# Tuning a minibinder against a glycoside hydrolase domain

The target is a glycoside hydrolase family 3 N-terminal domain-containing protein from Streptomycetaceae, possibly just one domain of it.

Target sequence: MPYRAAISAGTKLVMLSWAVYPALDADRPAGLSPIVVGELRNRLGFQGVTVTDALEAGALRDYGSTAERAVLATGAGMDLILCSARDADQGDEAVVALSEALADGTLDGASFDAGARRVNALRGSLS

Starting 65-residue minibinder: MPRYRVLYADPDNPPPPPDNPDARYVPVERVFGDDEDAYAEFDPRTDRLYIYYDGRVVYVQFEDD

Predicted structure:
């Protein structure tokens, strides 16, 4: 399936699905793939905020707990992690997992900080 | 702060749409897909970002450092 090669000018927020795009990454869903996120950032030039699809989605059944999925998506370069289960423990566990992954080096601190800056820039542009 | 990277659904009730005329609409574009549109709203009065998609609403509450 062809995909769009360009991002609309001025786009601030992009959602990536859990679909697999074999021409880019045959193994990982888009929001878990550093290759797909890298395509968006580097070739398509998107500098705004990315957000995942629902972390509890059935498409991710093979990727461990939702806390582990949060670390994977963040490690792939995603900025906002969508915990849409109607259970606040899902989001709280994701926050803990991200914190632990930063502390033990699983997540790169500089890359995480770049994502935090993108989120904060969006927030500031809308204030 | 990792808490500002995670959006939650309200377990008891989804948050209502912002009732603040100062709320700011943000289009959400889906790349690598043709699925239904999503959109966001930022409410600077409460410092919350809401995302609406597929009949759901999630949000993050920002706080000053």
């Amino acid at each position: 399936m062809p995909y769009r090669a360009a991002i609309s000018a001025g786009t601030k927020l992009v959602m990536l699905s859990w679909a697999v795009y074999p021409a880019l990454d045959a193994d990982r869903p888009a929001g878990l793939s550093p290759i797909v996120v890298g395509e968006l950032r580097n070739r398509l030039g998107f500098q705004g905020v990315t957000v995942t699809d629902a972390l509890e989605a059935g498409a991710l059944r093979d990727y461990g707990s939702t806390a582990e999925r949060a670390v994977l998506a963040t490690g792939a370069g995603m900025d906002l992690i969508l915990c849409s289960a109607r259970d606040a423990d899902q989001g709280d566990e994701a926050v803990v997992a991200l914190s632990e992954a930063l502390a033990d080096g699983t997540l790169d601190g500089a890359s995480f900080d770049a994502g935090a800056r993108r989120v904060n820039a969006l927030r500031g542009s809308l204030s | 702060m990792p808490r500002y990277r995670v959006l939650y659904a309200d377990p008891d009730n989804p948050p209502p749409p912002p009732d603040n005329p100062d709320a700011r609409y943000v289009p959400v574009e889906r790349v690598f897909g043709d699925d239904e549109d999503a959109y966001a709203e930022f409410d600077p009065r409460t410092d919350r970002l809401y995302i609406y998609y597929d009949g759901r609403v999630v949000y993050v509450q920002f706080e000053d450092d």

The site combines two target strands, around Leu13–Met15 and Leu80–Cys83, with neighboring helices and loops. The binder pairs its backbone with both strands. All structures and binding effects here are computed, not measured. Each trial mutates the parent, the best design so far.

## Trial 1: Asp12 to Ile, Arg24 to Pro, Phe32 to Leu

The binder's Asp12 has no steady contact, Arg24 rests on target Leu126, and loop residue Phe32 nestles among target Tyr3, Leu16, Tyr21, Leu24 and Val36. Following these mutations, predicted binding drops sharply, so the parent stays. Leu32 retains only Tyr3 and Tyr21. Pro24 still meets Leu126, but proline lacks a backbone NH and may disturb its strand.

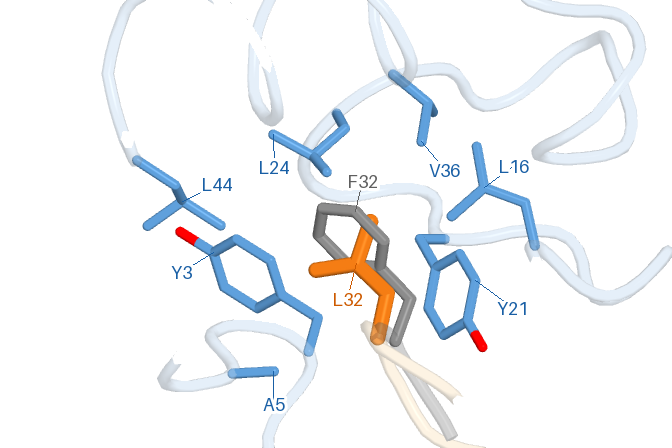
Phe32 to Leu near target Tyr3, Leu16 and Tyr21, with the old side chain gray, the new orange and the target blue. In every panel, a dashed line is a polar contact in that particular model; the description keeps to bonds found in a majority of the models.

## Trial 2: Val28 to Leu, Phe62 to Leu, Glu63 to Leu

In the binder's loops, Val28 contacts target Leu13 and Met15, Phe62 covers target Val119 and Arg123, and Glu63 grazes Arg123. Next to the parent, this variant is predicted to bind worse and is dropped. Leu62 adds target Leu80, but Leu28 loses Met15 and binder Arg5 loses backbone hydrogen bonds, either of which could matter.

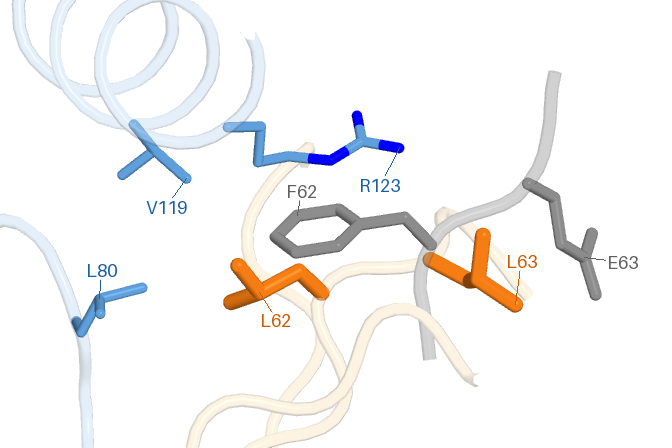
Phe62 to Leu and Glu63 to Leu beside target Leu80, Val119 and Arg123.

## Trial 3: Asp12 to Glu

Binder Asp12 sits in a loop without a regular partner. The predicted change in binding is negligible, and the parent stays. Glu12 keeps the charge and also finds no partner, which probably explains the tie.

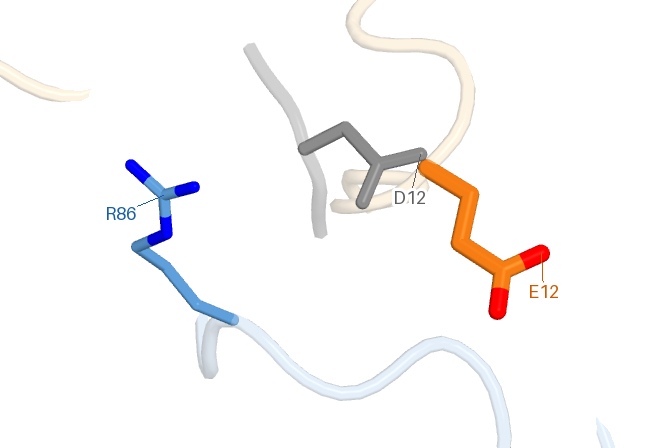
Asp12 to Glu near target Arg86.

## Trial 4: Arg5 to Thr, Glu29 to Thr

Binder Arg5 hydrogen-bonds to the backbone of target Met78, Asp79, Ile81 and Phe112, while Glu29 bonds to target Ser8 and Thr11. The computed comparison favors the parent, which stays. Thr29 preserves the Thr11 bond and strand pairing, but Thr5 only brushes target Leu80. Losing arginine's long, polar reach is the likelier cost.

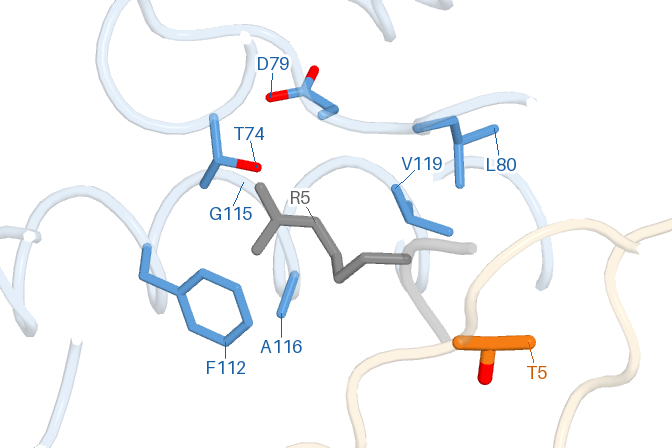
Arg5 to Thr near target Asp79, Leu80 and Phe112.

## Trial 5: Val28 to His, Gly33 to Ser, Ile51 to Thr

Binder Val28 and Ile51 lie against the target's Leu13/Met15 pair and Val51 respectively, and Gly33 bonds through its backbone to target Tyr21. With these mutations, the binder is expected to bind far less tightly and is discarded. No reliable pose emerges, so new contacts are unknown. Making two hydrophobic contacts more polar may be responsible.

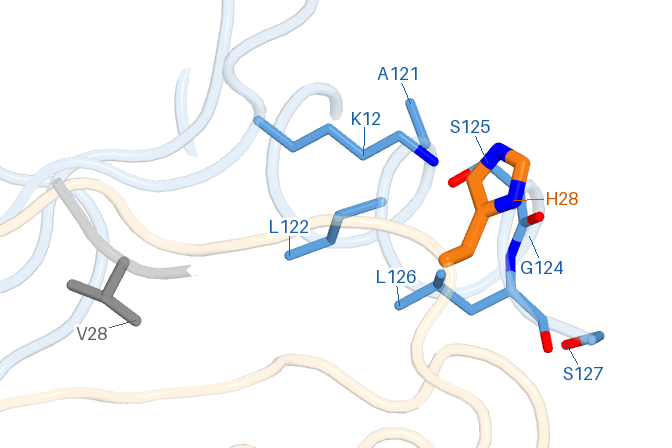
Val28 to His, overlaid on the parent's pose, with target Lys12, Leu122 and Leu126.

## Trial 6: Val6 to Arg, Pro27 to Phe, Phe62 to Met

Binder Val6, in the first strand, fits among target Cys83, Gly91, Ala94 and Val95. Pro27 skims target Leu13, and Phe62 covers Val119 and Arg123. The modelled hold loosens greatly, so the parent remains. Arg6 gains a salt bridge to target Asp92 and Phe27 adds contacts, but Arg6 keeps only Val95 of the old partners and Met62 loses Val119. The lost packing probably outweighs the gains.

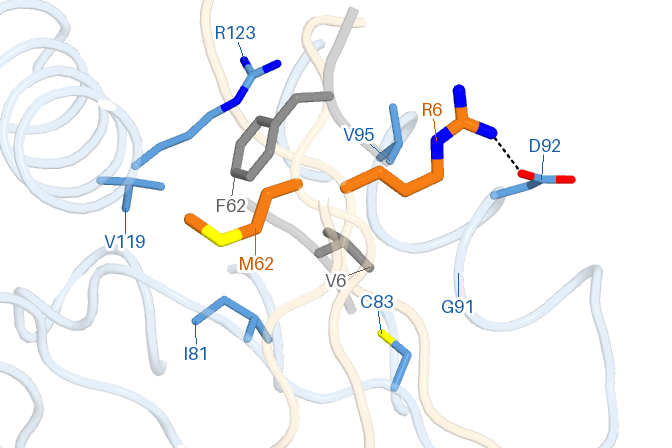
Val6 to Arg and Phe62 to Met, with target Asp92, Val95, Val119 and Arg123.

## Trial 7: Arg5 to Tyr, Tyr8 to Met, Arg24 to Lys

Binder Arg5 grips the target backbone around Asp79, Tyr8 hydrogen-bonds to target Gly91 and Asp92, and Arg24 leans on target Leu126. Following these mutations, predicted binding is reduced, and none is kept. Tyr5 moves to Gly91 and Val95, Met8 to target Cys83 and Ser84, and Lys24 bonds to Leu126's backbone. Binder Val6 also changes partners, suggesting the first strand has slipped.

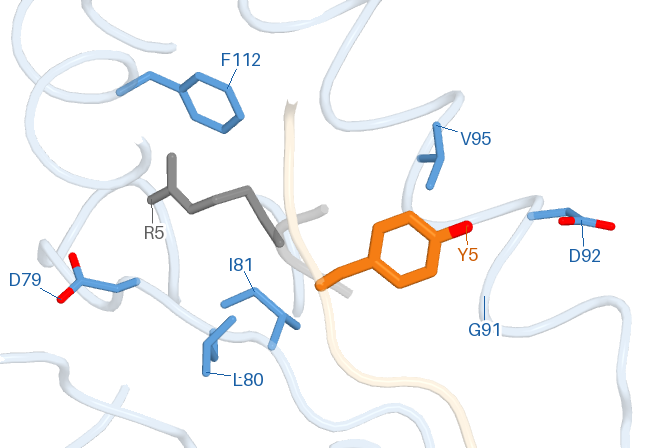
Arg5 to Tyr among target Asp79, Ile81, Gly91 and Val95.

## Trial 8: Phe42 to Tyr

Binder Phe42, in the fourth strand, lies against target Arg123, Leu126 and Ser127. The variant is predicted to bind about as well as the parent, which stays. Tyr42 retains the first two contacts, so the ring probably matters more than the hydroxyl.

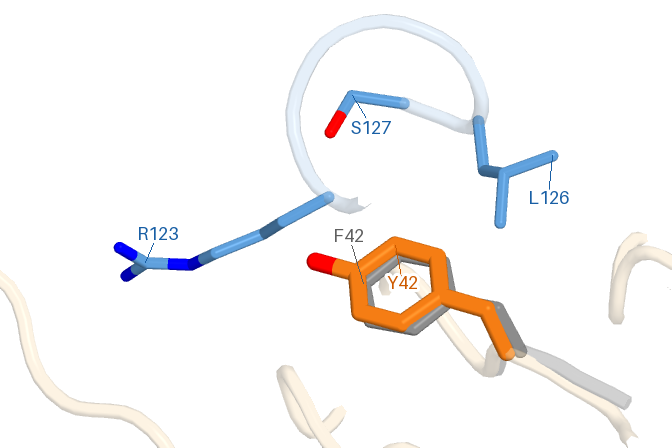
Phe42 to Tyr beside target Arg123, Leu126 and Ser127.

## Trial 9: Tyr8 to Arg, Glu36 to Gly

Binder Tyr8 meets the target helix at Ala88, Gly91 and Asp92, while loop residue Glu36 has no lasting contact. The predicted change in binding is an increase, making this the new parent. Arg8 stays against Gly91 and forms a salt bridge with Asp92. Charge pairing is a plausible reason, though Gly36 could help by reshaping its loop.

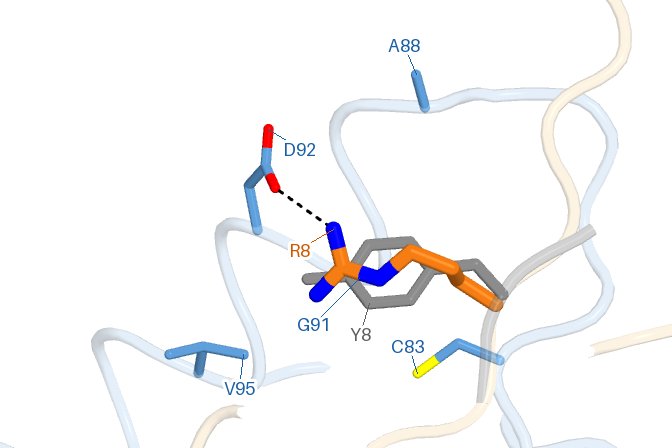
Tyr8 to Arg beside target Ala88, Gly91 and Asp92.

## Trial 10: Arg5 to Leu, Phe32 to Ser, Asp47 to Trp

Binder Arg5 bonds to the target backbone, Phe32 fills the patch around target Tyr21, and Asp47 pairs with target Arg123. The computed comparison strongly favors the parent, which stays. Leu5 lies against target Phe112, Ala116 and Val119, Ser32 touches only target Ser17, and Trp47 rests on Arg123 and Ser127. The added hydrophobic contact apparently cannot replace the lost hydrogen bonds and salt bridge.

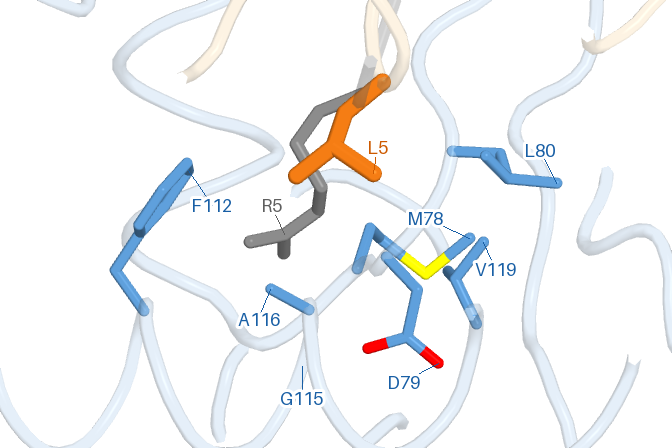
Arg5 to Leu near target Asp79, Phe112, Ala116 and Val119.

## Trial 11: Val31 to Leu

Binder Val31, in the third strand, contacts target Val14 and pairs with Met15's backbone. With leucine, the binder is expected to bind more tightly and becomes the parent. Leu31 keeps both contacts and adds a backbone bond to target Ser17, while binder Phe32 now pairs with target Ala19. The longer side chain may seat this strand better.

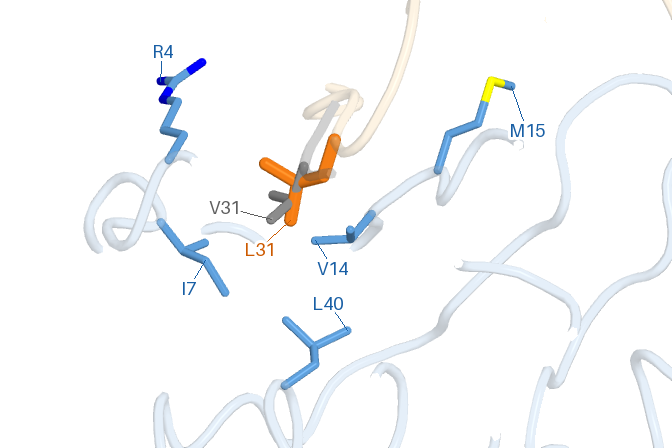
Val31 to Leu near target Ile7, Val14 and Met15.

## Trial 12: Arg30 to Tyr, Phe32 to Gly, Tyr53 to His

Binder Arg30 touches target Met15 and forms a salt bridge with target Asp53. Phe32 occupies the Tyr21 patch, and binder Tyr53 contacts target Met15, Leu82 and Ser84. The modelled hold tightens, and all three mutations carry forward. Tyr30 and His53 each rest on Met15 and hydrogen-bond to Asp53, while Gly32 trades packing for backbone bonds to target Ser17 and Tyr21. Glycine's flexibility may accommodate this network, but individual contributions cannot be separated.

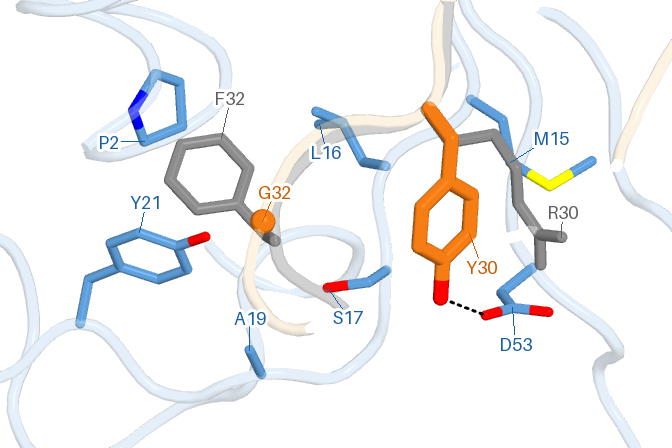
Phe32 to Gly and Arg30 to Tyr, with target Met15, Ser17, Tyr21 and Asp53.

## Trial 13: Arg8 to Tyr, Arg56 to Val

Binder Arg8 and Arg56 form salt bridges with target Asp92 and Glu56 respectively, and Arg56 also bonds to target Ser84. Following these mutations, predicted binding falls steeply, so both arginines stay. Tyr8 recovers its earlier hydrogen bonds, but Val56 makes no steady contact. Losing both charge pairs is the likely cause.

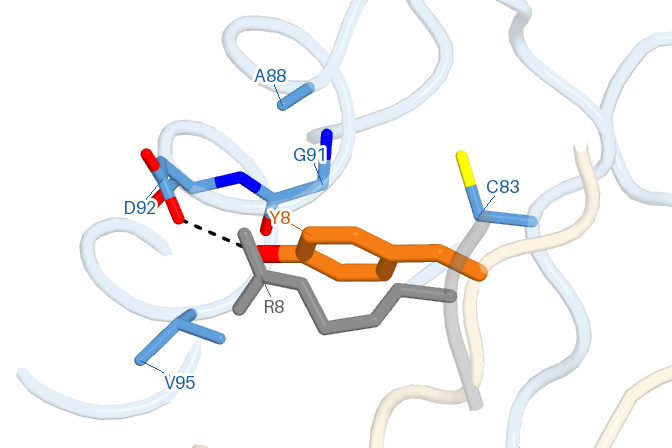
Arg8 to Tyr beside target Ala88, Gly91 and Asp92.

## Trial 14: Leu7 to Met

Binder Leu7 touches target Leu80 and pairs with the backbone of Ile81 and Cys83. The variant is predicted to bind about equally well, and the parent stays. Met7 preserves these contacts and adds target Leu82, suggesting either flexible hydrophobic side chain fits.

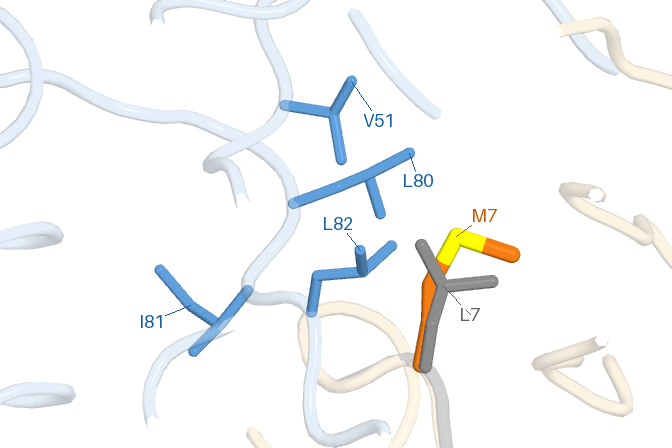
Leu7 to Met among target Val51, Leu80, Ile81 and Leu82.

## Trial 15: Glu29 to Met, Gly32 to Ala

Binder Glu29 hydrogen-bonds to target Thr11, and Gly32 to target Ser17 and Tyr21. The predicted change in binding is a decrease, so neither mutation is kept. Met29 swaps its Thr11 bond for packing, Ala32 loses Ser17, and binder Tyr30 loses its bond to target Asp53. Either mutation could be upsetting this polar network.

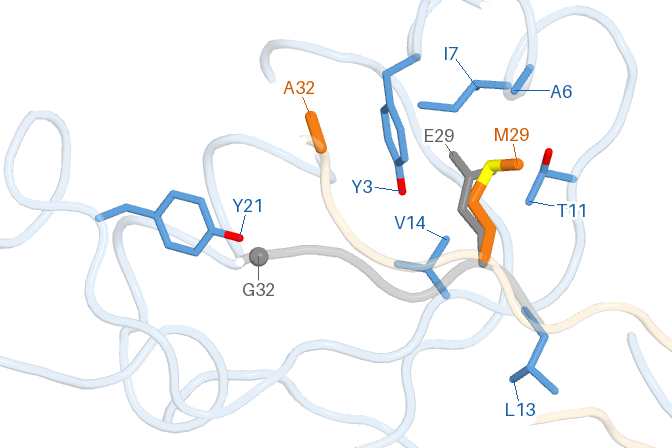
Glu29 to Met and Gly32 to Ala, with target Tyr3, Ala6, Thr11 and Tyr21.

## Trial 16: Leu7 to Lys, Glu29 to Asp

Binder Leu7 sits against target Leu80 in the paired strands, and Glu29 bonds to target Thr11. The computed comparison comes out heavily for the parent, which stays. The pose shifts: Asp29 keeps its strand pairing and bonds to target Ser8, but Lys7 has no stable contact. A charge on this hydrophobic surface probably dislodges the first strand.

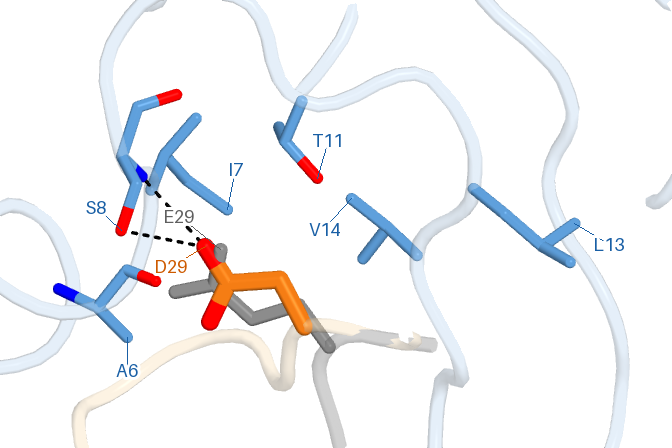
Glu29 to Asp near target Ser8, Thr11 and Leu13.

## What this target wants

The best design comes from trial 12, carrying Arg8, Tyr30, Leu31, Gly32, Gly36 and His53. It has a confidently modelled interface and is predicted to bind far better than the start.

Final sequence: MPRYRVLRADPDNPPPPPDNPDARYVPVEYLGGDDGDAYAEFDPRTDRLYIYHDGRVVYVQFEDD

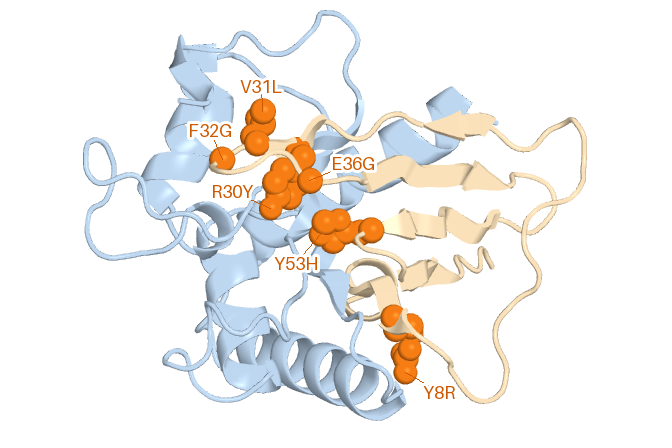
The final complex, with the target pale blue, the binder pale orange and mutated side chains as orange spheres.

The predictions favor backbone pairing along both target strands, through binder positions 5–9 and 29–31. Hydrophobic side chains support it: Val6, Leu or Met at 7, Val28, Leu31 and Ile51, with an aromatic ring at 42 and Phe62 against the target's last helix.

They also favor matched polar partners: binder Arg5 for the target backbone near Asp79, Arg8 for target Asp92, Arg56 for target Glu56, and Asp47 for target Arg123. Binder Glu29 suits target Thr11, and Tyr30 and His53 suit target Asp53 when combined with Gly32.

The predictions argue against charges at binder positions 6 and 7, polar replacements at 28 and 51, proline at 24, and giving up Arg5 or Arg56. Each was tried only alongside other mutations, so these cautions remain inferences.